# Designing a minibinder against a Roseivivax halodurans HIRAN protein

How do you get a helix to grip a surface with so few large side chains? This site on a HIRAN domain-containing protein from Roseivivax halodurans is rich in glycine, alanine and proline loops, interspersed with charged and aromatic residues. A binder has to fit exposed backbone and compensate for the water it strips from polar groups.

All structures and outcomes here come from computation, not from experiments.

Target sequence: MPVVGESHYQAALIGLVVPNSRYGVDIEAVARIARDPSNPHDSNAVKVTIEGRLVGHLPRDQAERVSAQMAEDGIAAANCRARIKGGWRTNQHDEGLYGVSLGINSWGWIDFGLGKAPPTPPQRPKPAPEGPLKGLRVVIDDAETGGDLQREFAARGAQIMAAVGKTTDYLVLADDHGWDLESPGPGGTGNVWTAAKYRDEGRKIRLITLSEARELGA

Starting binder, 67 residues in three helices: SDEAEDIGEVARNTAEAYRKNPGKGREEARKELRKALRSLLRIPSEDNYEEVQRHASAIRELLREIR

Predicted complex (target, then binder):
């Protein structure tokens, strides 16, 4: 996706590169895109920054689509892959400005496909090769404290899953979860509701408390 | 992938639960769908990009239905 208006931000782009007058540059960077609703000419404007420096905007038609998706996803900004190209000058008749392109799809939804995600919470731990929970597939239904809990159960051999599936053995809930696990109501989490549905279909998913989960294989 | 499929199914069930009982918190259902979408977009997508994007599109549609 091309960035527009970069002709007005050449000083910013020069500060982001090591100049190469003969061939120009072609380097990778991480851009931040952010909705700019205060823009008096376009309430859907999406600005582009690299290392905190404004380097341009998304094209107007793309800005409308991307801004709408960011609002739908509940985000004000996102990181994406960028390339900075150009900046050659061999003579007064052979020169090129710096330009920026983003690794965002020109149609459909925003693809943040950086290959490696921006800094995120630690990935789910791999199961220890041995332990009392070896071969068990476990979901921890507490994202706020789940990282340490995931490491605890993975160290005992459990395979930590992102979401309840048909082959999940245990869904682990906080000790004070407040749910009737035999009759989970509409106020349950998506994992609890899914586990209840799969149990009604004959799957052997067990919903247990953290205290009960710590006693497994003891 | 199994992980993308499981996230997608949990998201569909979240939306179904809300539709069957409209007294459930709309913002809570939407919060769960956004969380599912973020989890889905963290899956390494090089070999299953189209599958991940299909599930992401489905979750975005569910968000539009219960806005």
């Amino acid at each position: 996706m091309p960035v527009v208006g970069e002709s007005h931000y050449q000083a910013a782009l020069i500060g982001l590169v090591v100049p190469n007058s003969r061939y120009g540059v072609d380097i990778e960077a991480v851009a931040r895109i952010a909705r700019d609703p205060s823009n008096p000419h376009d309430s859907n404007a999406v600005k582009v920054t690299i290392e905190g420096r404004l380097v341009g905007h998304l094209p107007r038609d793309q800005a409308e689509r991307v801004s709408a998706q960011m609002a739908e996803d509940g985000i004000a900004a996102a990181n994406c892959r960028a390339r900075i190209k150009g900046g050659w000058r061999t003579n007064q008749h052979d020169e090129g400005l710096y330009g920026v392109s983003l690794g965002i799809n020109s149609w459909g939804w925003i693809d943040f496909g950086l290959g490696k995600a921006p800094p995120t919470p630690p990935q789910r731990p791999k199961p220890a090769p041995e332990g009392p929970l070896k071969g068990l597939r476990v979901v921890i239904d507490d994202a706020e404290t789940g990282g340490d809990l995931q490491r605890e159960f993975a160290a005992r051999g459990a395979q930590i899953m992102a979401a309840v599936g048909k082959t999940t053995d245990y869904l682990v809930l906080a000790d004070d979860h407040g749910w009737d696990l035999e009759s989970p109501g509409p106020g349950g989490t998506g994992n609890v509701w899914t586990a209840a549905k799969y149990r009604d279909e004959g799957r052997k998913i067990r919903l247990i408390t953290l205290s009960e989960a710590r006693e497994l294989g003891a | 992938s199994d992980e993308a499929e499981d996230i997608g199914e949990v998201a569909r069930n979240t939306a179904e639960a809300y539709r069957k009982n409209p007294g459930k918190g709309r913002e809570e259902a939407r919060k769960e769908l956004r969380k599912a979408l973020r989890s889905l977009l963290r899956i390494p997508s090089e070999d299953n990009y189209e599958e991940v994007q299909r599930h992401a599109s489905a979750i975005r549609e569910l968000l539009r239905e219960i806005r």

Each mutant is compared with the parent, meaning the best design up to that point.

## 1. I7H/R60N

With I7H/R60N, the binder likely ranks below the parent. In the parent, I7 on helix 1 rests against target A162, and R60 on helix 3 forms a salt bridge with target D73. The mutant cannot be placed reliably. A more polar residue at 7 or the missing charge at 60 could each be responsible.

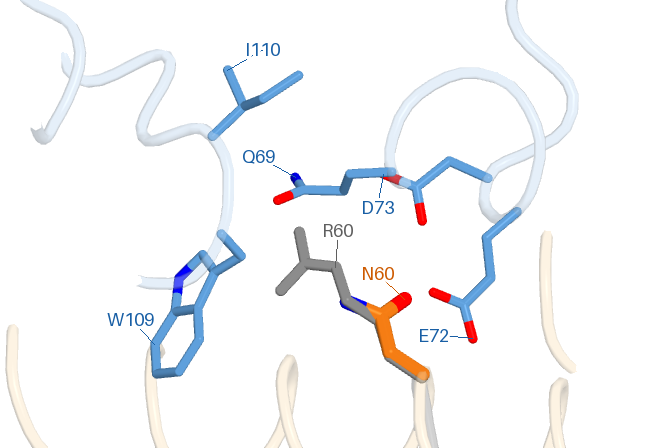
R60N overlaid on the parent's pose near target D73 and W109, with the old side chain gray, the new one orange and target residues blue. In every panel, a dashed line is a polar contact in that particular model; the text counts only contacts that most of the models share.

## 2. R30I/Q53N

For R30I/Q53N, we'd expect binding on par with the parent's. R30 on helix 2 only grazes target E72, as Q53 on helix 3 does D111. The pose shifts and neither replacement keeps a stable contact, so these fringe interactions appear to be worth little.

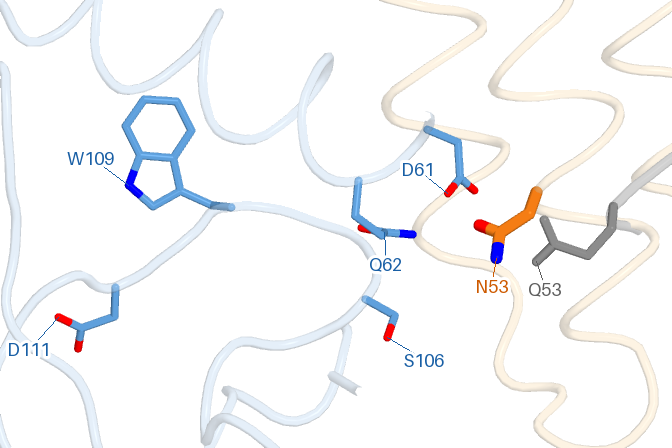
Q53N near target W109 and D111.

## 3. N13A/R54F

With N13A/R54F, predicted binding deteriorates. N13 on helix 1 hydrogen-bonds to target T194 and K197, which alanine's methyl cannot do. R54 on helix 3 has no lasting contact. The lost amide is a plausible cause, but the mutant has no dependable pose and F54 may contribute.

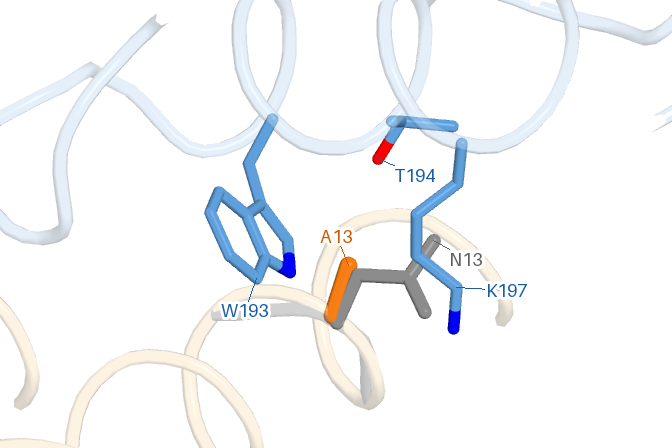
N13A overlaid on the parent's pose beside target W193, T194 and K197.

## 4. K24R/S39D

The predicted outcome for K24R/S39D is a large gain, and it becomes the parent. Neither original residue holds onto the target. Now R24, in the binder's first loop, lies against G187 and T189 and hydrogen-bonds to the G188 backbone, while D39 on helix 2 touches A162. Arginine's flat, donor-rich end may suit a glycine loop, although the two substitutions share the credit.

Target K197 also trades its contacts with N13 for a salt bridge with binder E9, and binder E3 leaves A162.

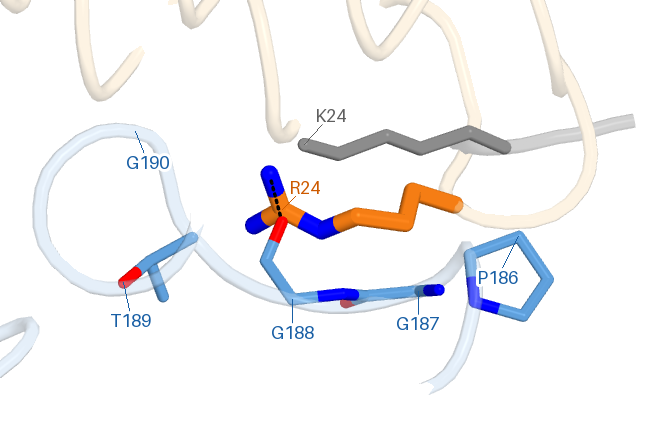
K24R along target G187, G188 and T189, with the old binder overlaid on the new pose.

## 5. V10Q/R42N

V10Q/R42N likely ranks far below the parent. V10 on helix 1 nestles among target A163, G190, N191 and T194, and R42 on helix 2 leans on Q123. No trustworthy pose emerges. Glutamine may be too long and polar for valine's niche, though shortening residue 42 could also matter.

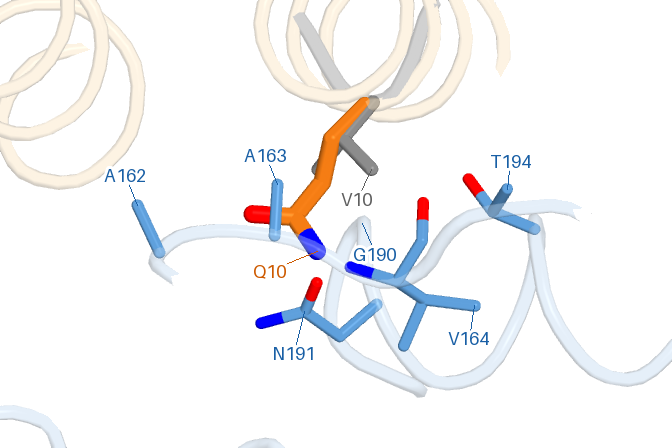
V10Q overlaid on the parent's pose among target A163, G190, N191 and T194.

## 6. V52L/R60L

For V52L/R60L, expected binding matches the parent's. Neither helix 3 position engages the target consistently before or after, since R60 has no D73 salt bridge in this parent. As the pose moves, binder E3 regains A162 and binder Y49 leaves G113. Arginine at 60 seems dispensable in this background.

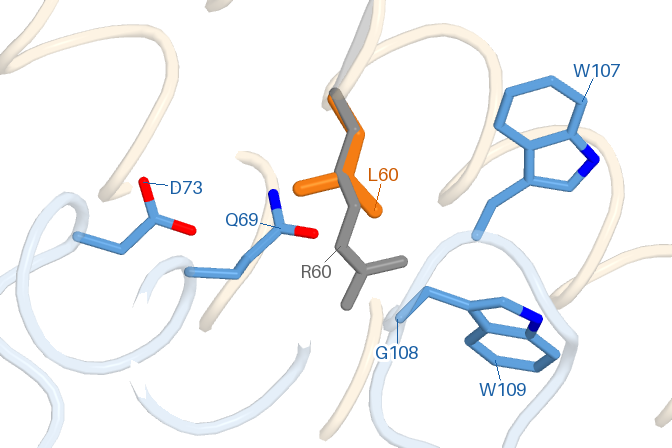
R60L near target D73 and W109, with the old binder overlaid on the new pose.

## 7. D6F/N13E

With D6F/N13E, predicted binding deteriorates sharply, and the model cannot settle on a pose. On helix 1, D6 sits against target G165 and N13 hydrogen-bonds to T194. Phenylalanine may crowd that close approach to the backbone, while glutamate is longer than asparagine and lacks its donor group.

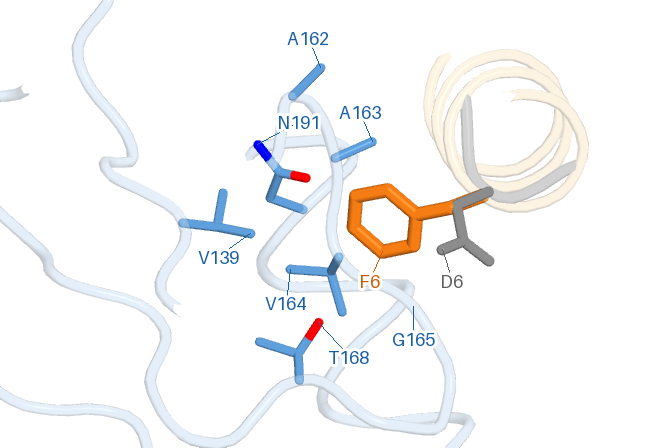
D6F overlaid on the parent's pose near target V164 and G165.

## 8. E3A/E32D

The computed outcome for E3A/E32D is a loss. Alanine removes the salt bridge between E3 on helix 1 and target R124. E32 on helix 2 contacts T189 and hydrogen-bonds to the G190 backbone, whereas aspartate only brushes them, suggesting that reach matters as well as charge.

In the shifted pose, R24 loses its G188 hydrogen bond, and D39 and Y49 lose contacts. New ones from binder D6 to A163 and P44 to Q123 apparently do not compensate.

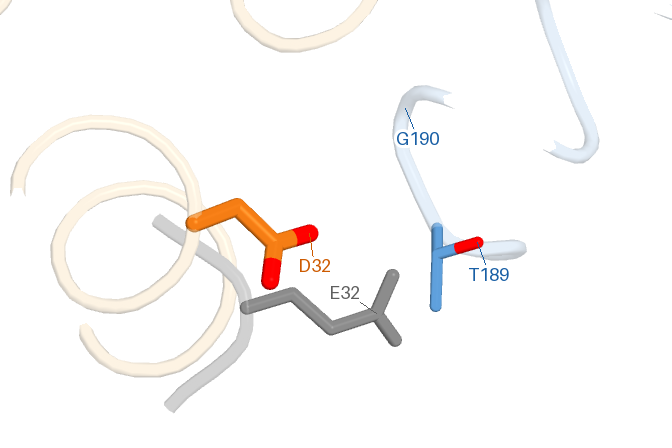
E32D beside target T189 and G190.

## 9. A17G/R38Q

A17G/R38Q likely ranks above the parent and is carried forward. A17 on helix 1 presses on target W193, while glycine only skims W193 and P186. On helix 2, Q38 hydrogen-bonds to the target G74 backbone, where arginine had no regular partner.

The binder resettles, and target K197 exchanges E9 for a hydrogen bond with N13 and a salt bridge with E16. Removing the methyl may permit this seating, but Q38 could equally drive it.

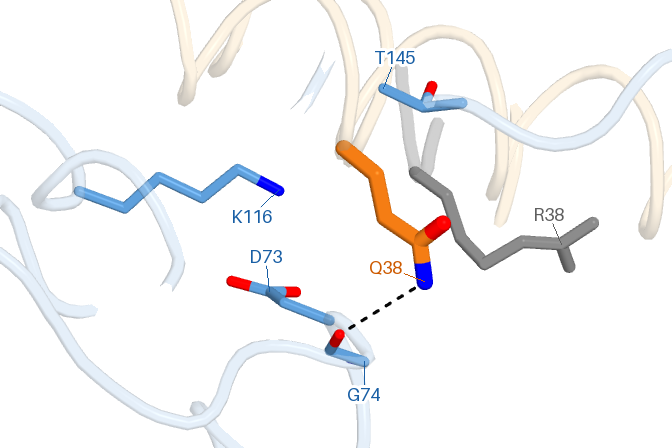
R38Q near target D73 and G74.

## 10. E9Q/Y49I

For E9Q/Y49I, we'd expect binding comparable to the parent's. Residue 9 on helix 1 grazes target T194 and Y198 either way. Y49 on helix 3 hydrogen-bonds to D111 and to the backbone of G113 and L114, and isoleucine gives all that up as the pose shifts. The contacts do not explain why this costs so little.

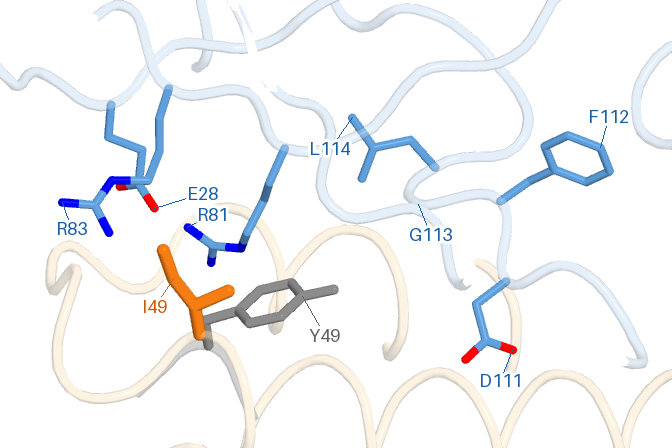
Y49I near target D111, G113 and L114.

## 11. E32N/L37A

With E32N/L37A, predicted binding falls steeply. Both substitutions shorten helix 2 side chains. N32 loses the G190 backbone hydrogen bond and scarcely reaches T189, while A37 gives up leucine's contact with target D73. The pose changes too, separating binder V10 from V164 and N21 from G187. The helix may be losing support in both places.

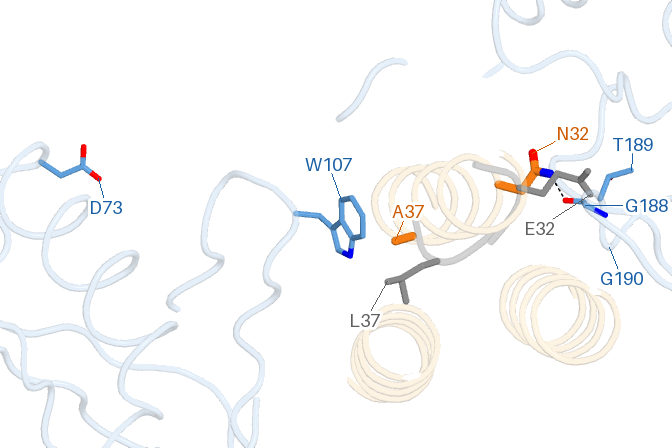
E32N and L37A with target T189, G190 and D73.

## 12. E3K/E16D

The predicted outcome for E3K/E16D is a heavy loss, with no reliable pose. These helix 1 glutamates pair with target R124 and K197, respectively. Lysine would put like charges together at R124, and aspartate may fall short of K197.

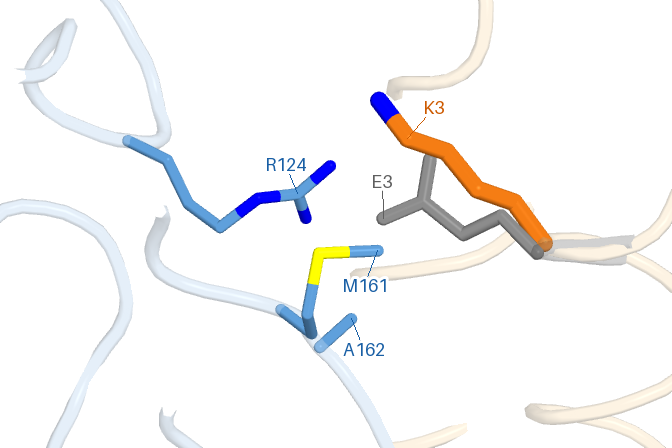
E3K overlaid on the parent's pose near target R124 and A162.

## 13. N21I/R24Y

N21I/R24Y likely ranks below the parent. Both original loop residues lie against target G187. In the altered pose, I21 meets W193, and Y24 contacts G188 and hydrogen-bonds to its backbone. However, K197 switches from binder N13 and E16 back to E9. The new loop contacts may come at the expense of helix 1's seating.

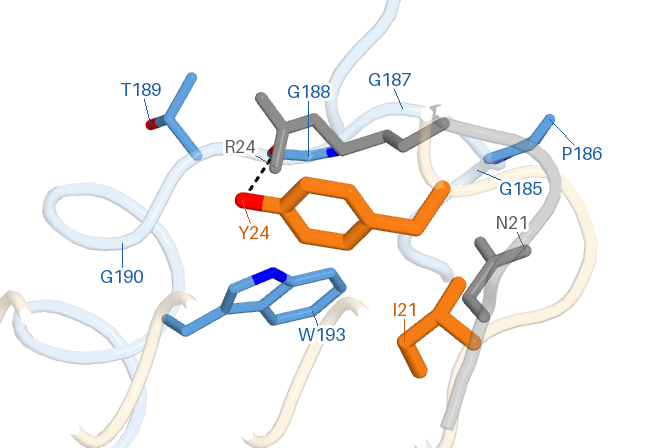
R24Y and N21I near target G187, G188 and W193, with the old binder overlaid on the new pose.

## 14. E32T/Q38F

For E32T/Q38F, we'd expect weaker binding than the parent's. Both helix 2 positions lose hydrogen bonds to target backbone: T32 keeps T189 but misses G190, and F38 leaves G74 for E28 and R81. The binder shifts, bringing L37 and L41 onto target V30 and E3 to the A162 backbone, while N21 leaves G187 and R60 leaves D73 and W109. Extra hydrophobic contact seems a poor exchange here.

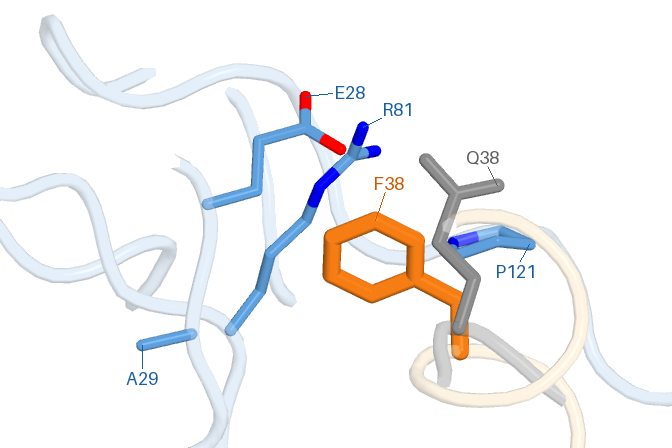
Q38F near target E28 and R81, with the old binder overlaid on the new pose.

## 15. E3N/G17S

With E3N/G17S, modelled binding deteriorates. On helix 1, neutral N3 drops the R124 salt bridge, while S17 gains hydrogen bonds to the backbone of target G187 and G188. The pose adjusts so that binder D2 and D39 pair with R124, and D2 also bonds to the A162 backbone. These gains leave the decline without a clear explanation.

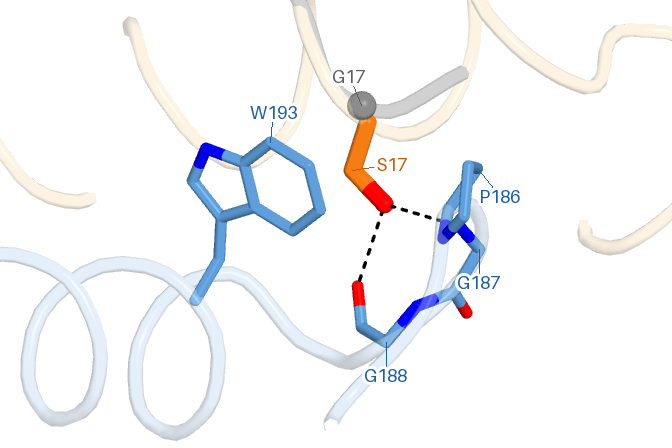
G17S beside target G187, G188 and W193.

## 16. K20L/L41F

The predicted outcome for K20L/L41F is a gain, making it the new parent. At the end of helix 1, leucine keeps lysine's contact with target P186, offering an uncharged partner for the proline ring. On helix 2, L41 only skims G115, K116 and A117, whereas F41 sits against W109. Binder R24 also settles onto G188 as the pose shifts. Better nonpolar matching at either position could account for the result.

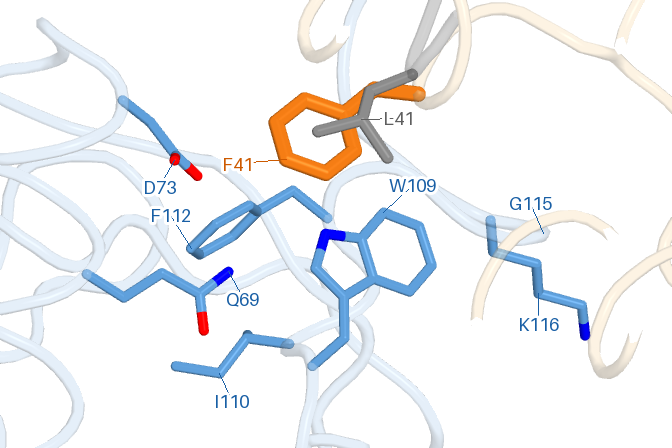
L41F beside target W109.

## 17. V10I/D39T

V10I/D39T likely ranks far below the parent and cannot be positioned with confidence. V10 on helix 1 fits among target A163, V164, G190, N191 and T194, where even one extra carbon may be too much. Threonine could also disrupt the hydrogen bond that D39 on helix 2 now makes to T145.

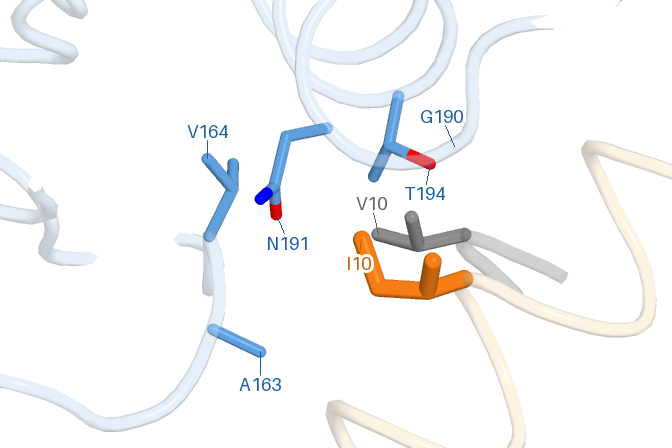
V10I overlaid on the parent's pose among target A163, V164, G190, N191 and T194.

## The resulting binder

The best design is mutant 16, which carries A17G/K20L/K24R/R38Q/S39D/L41F. It is predicted to bind far better than the start, with a confidently modelled interface.

Final sequence: SDEAEDIGEVARNTAEGYRLNPGRGREEARKELRKALQDLFRIPSEDNYEEVQRHASAIRELLREIR

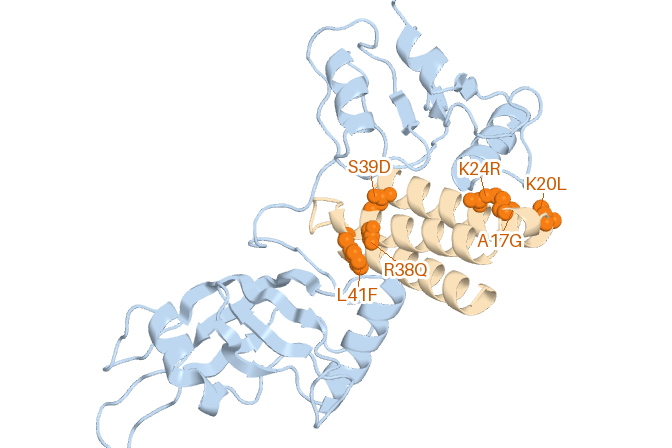
The final complex, with the target pale blue, the binder pale orange and side chains that differ from the start shown as orange spheres.

## What this target wants

Substitutions always come in pairs here, so single-position preferences are inferences.

The predictions favor a closely fitted helix 1, with compact V10 between the target's A163 loop and T194, and with I7 and D6 along A162 to G165. Around that center they favor polar partners: E3 for target R124, N13 for T194 and K197, and E16 for K197.

For the target's P186 to G190 loop, they favor leucine at 20, arginine at 24 and a full-length glutamate at 32, with glycine at 17 nearby. On helix 2, they favor D39 toward T145 and aromatic F41 against W109. Q38 is retained too, though its G74 hydrogen bond is not among the final contacts. Binder positions 9, 30, 49, 52 and 53 look tolerant.

The changes to avoid are those that recur in mutants predicted to bind worse: enlarging V10, removing the charge at E3, replacing N13 and shortening E32. Added contacts alone are a poor guide, since several mutants gain them and still rank lower.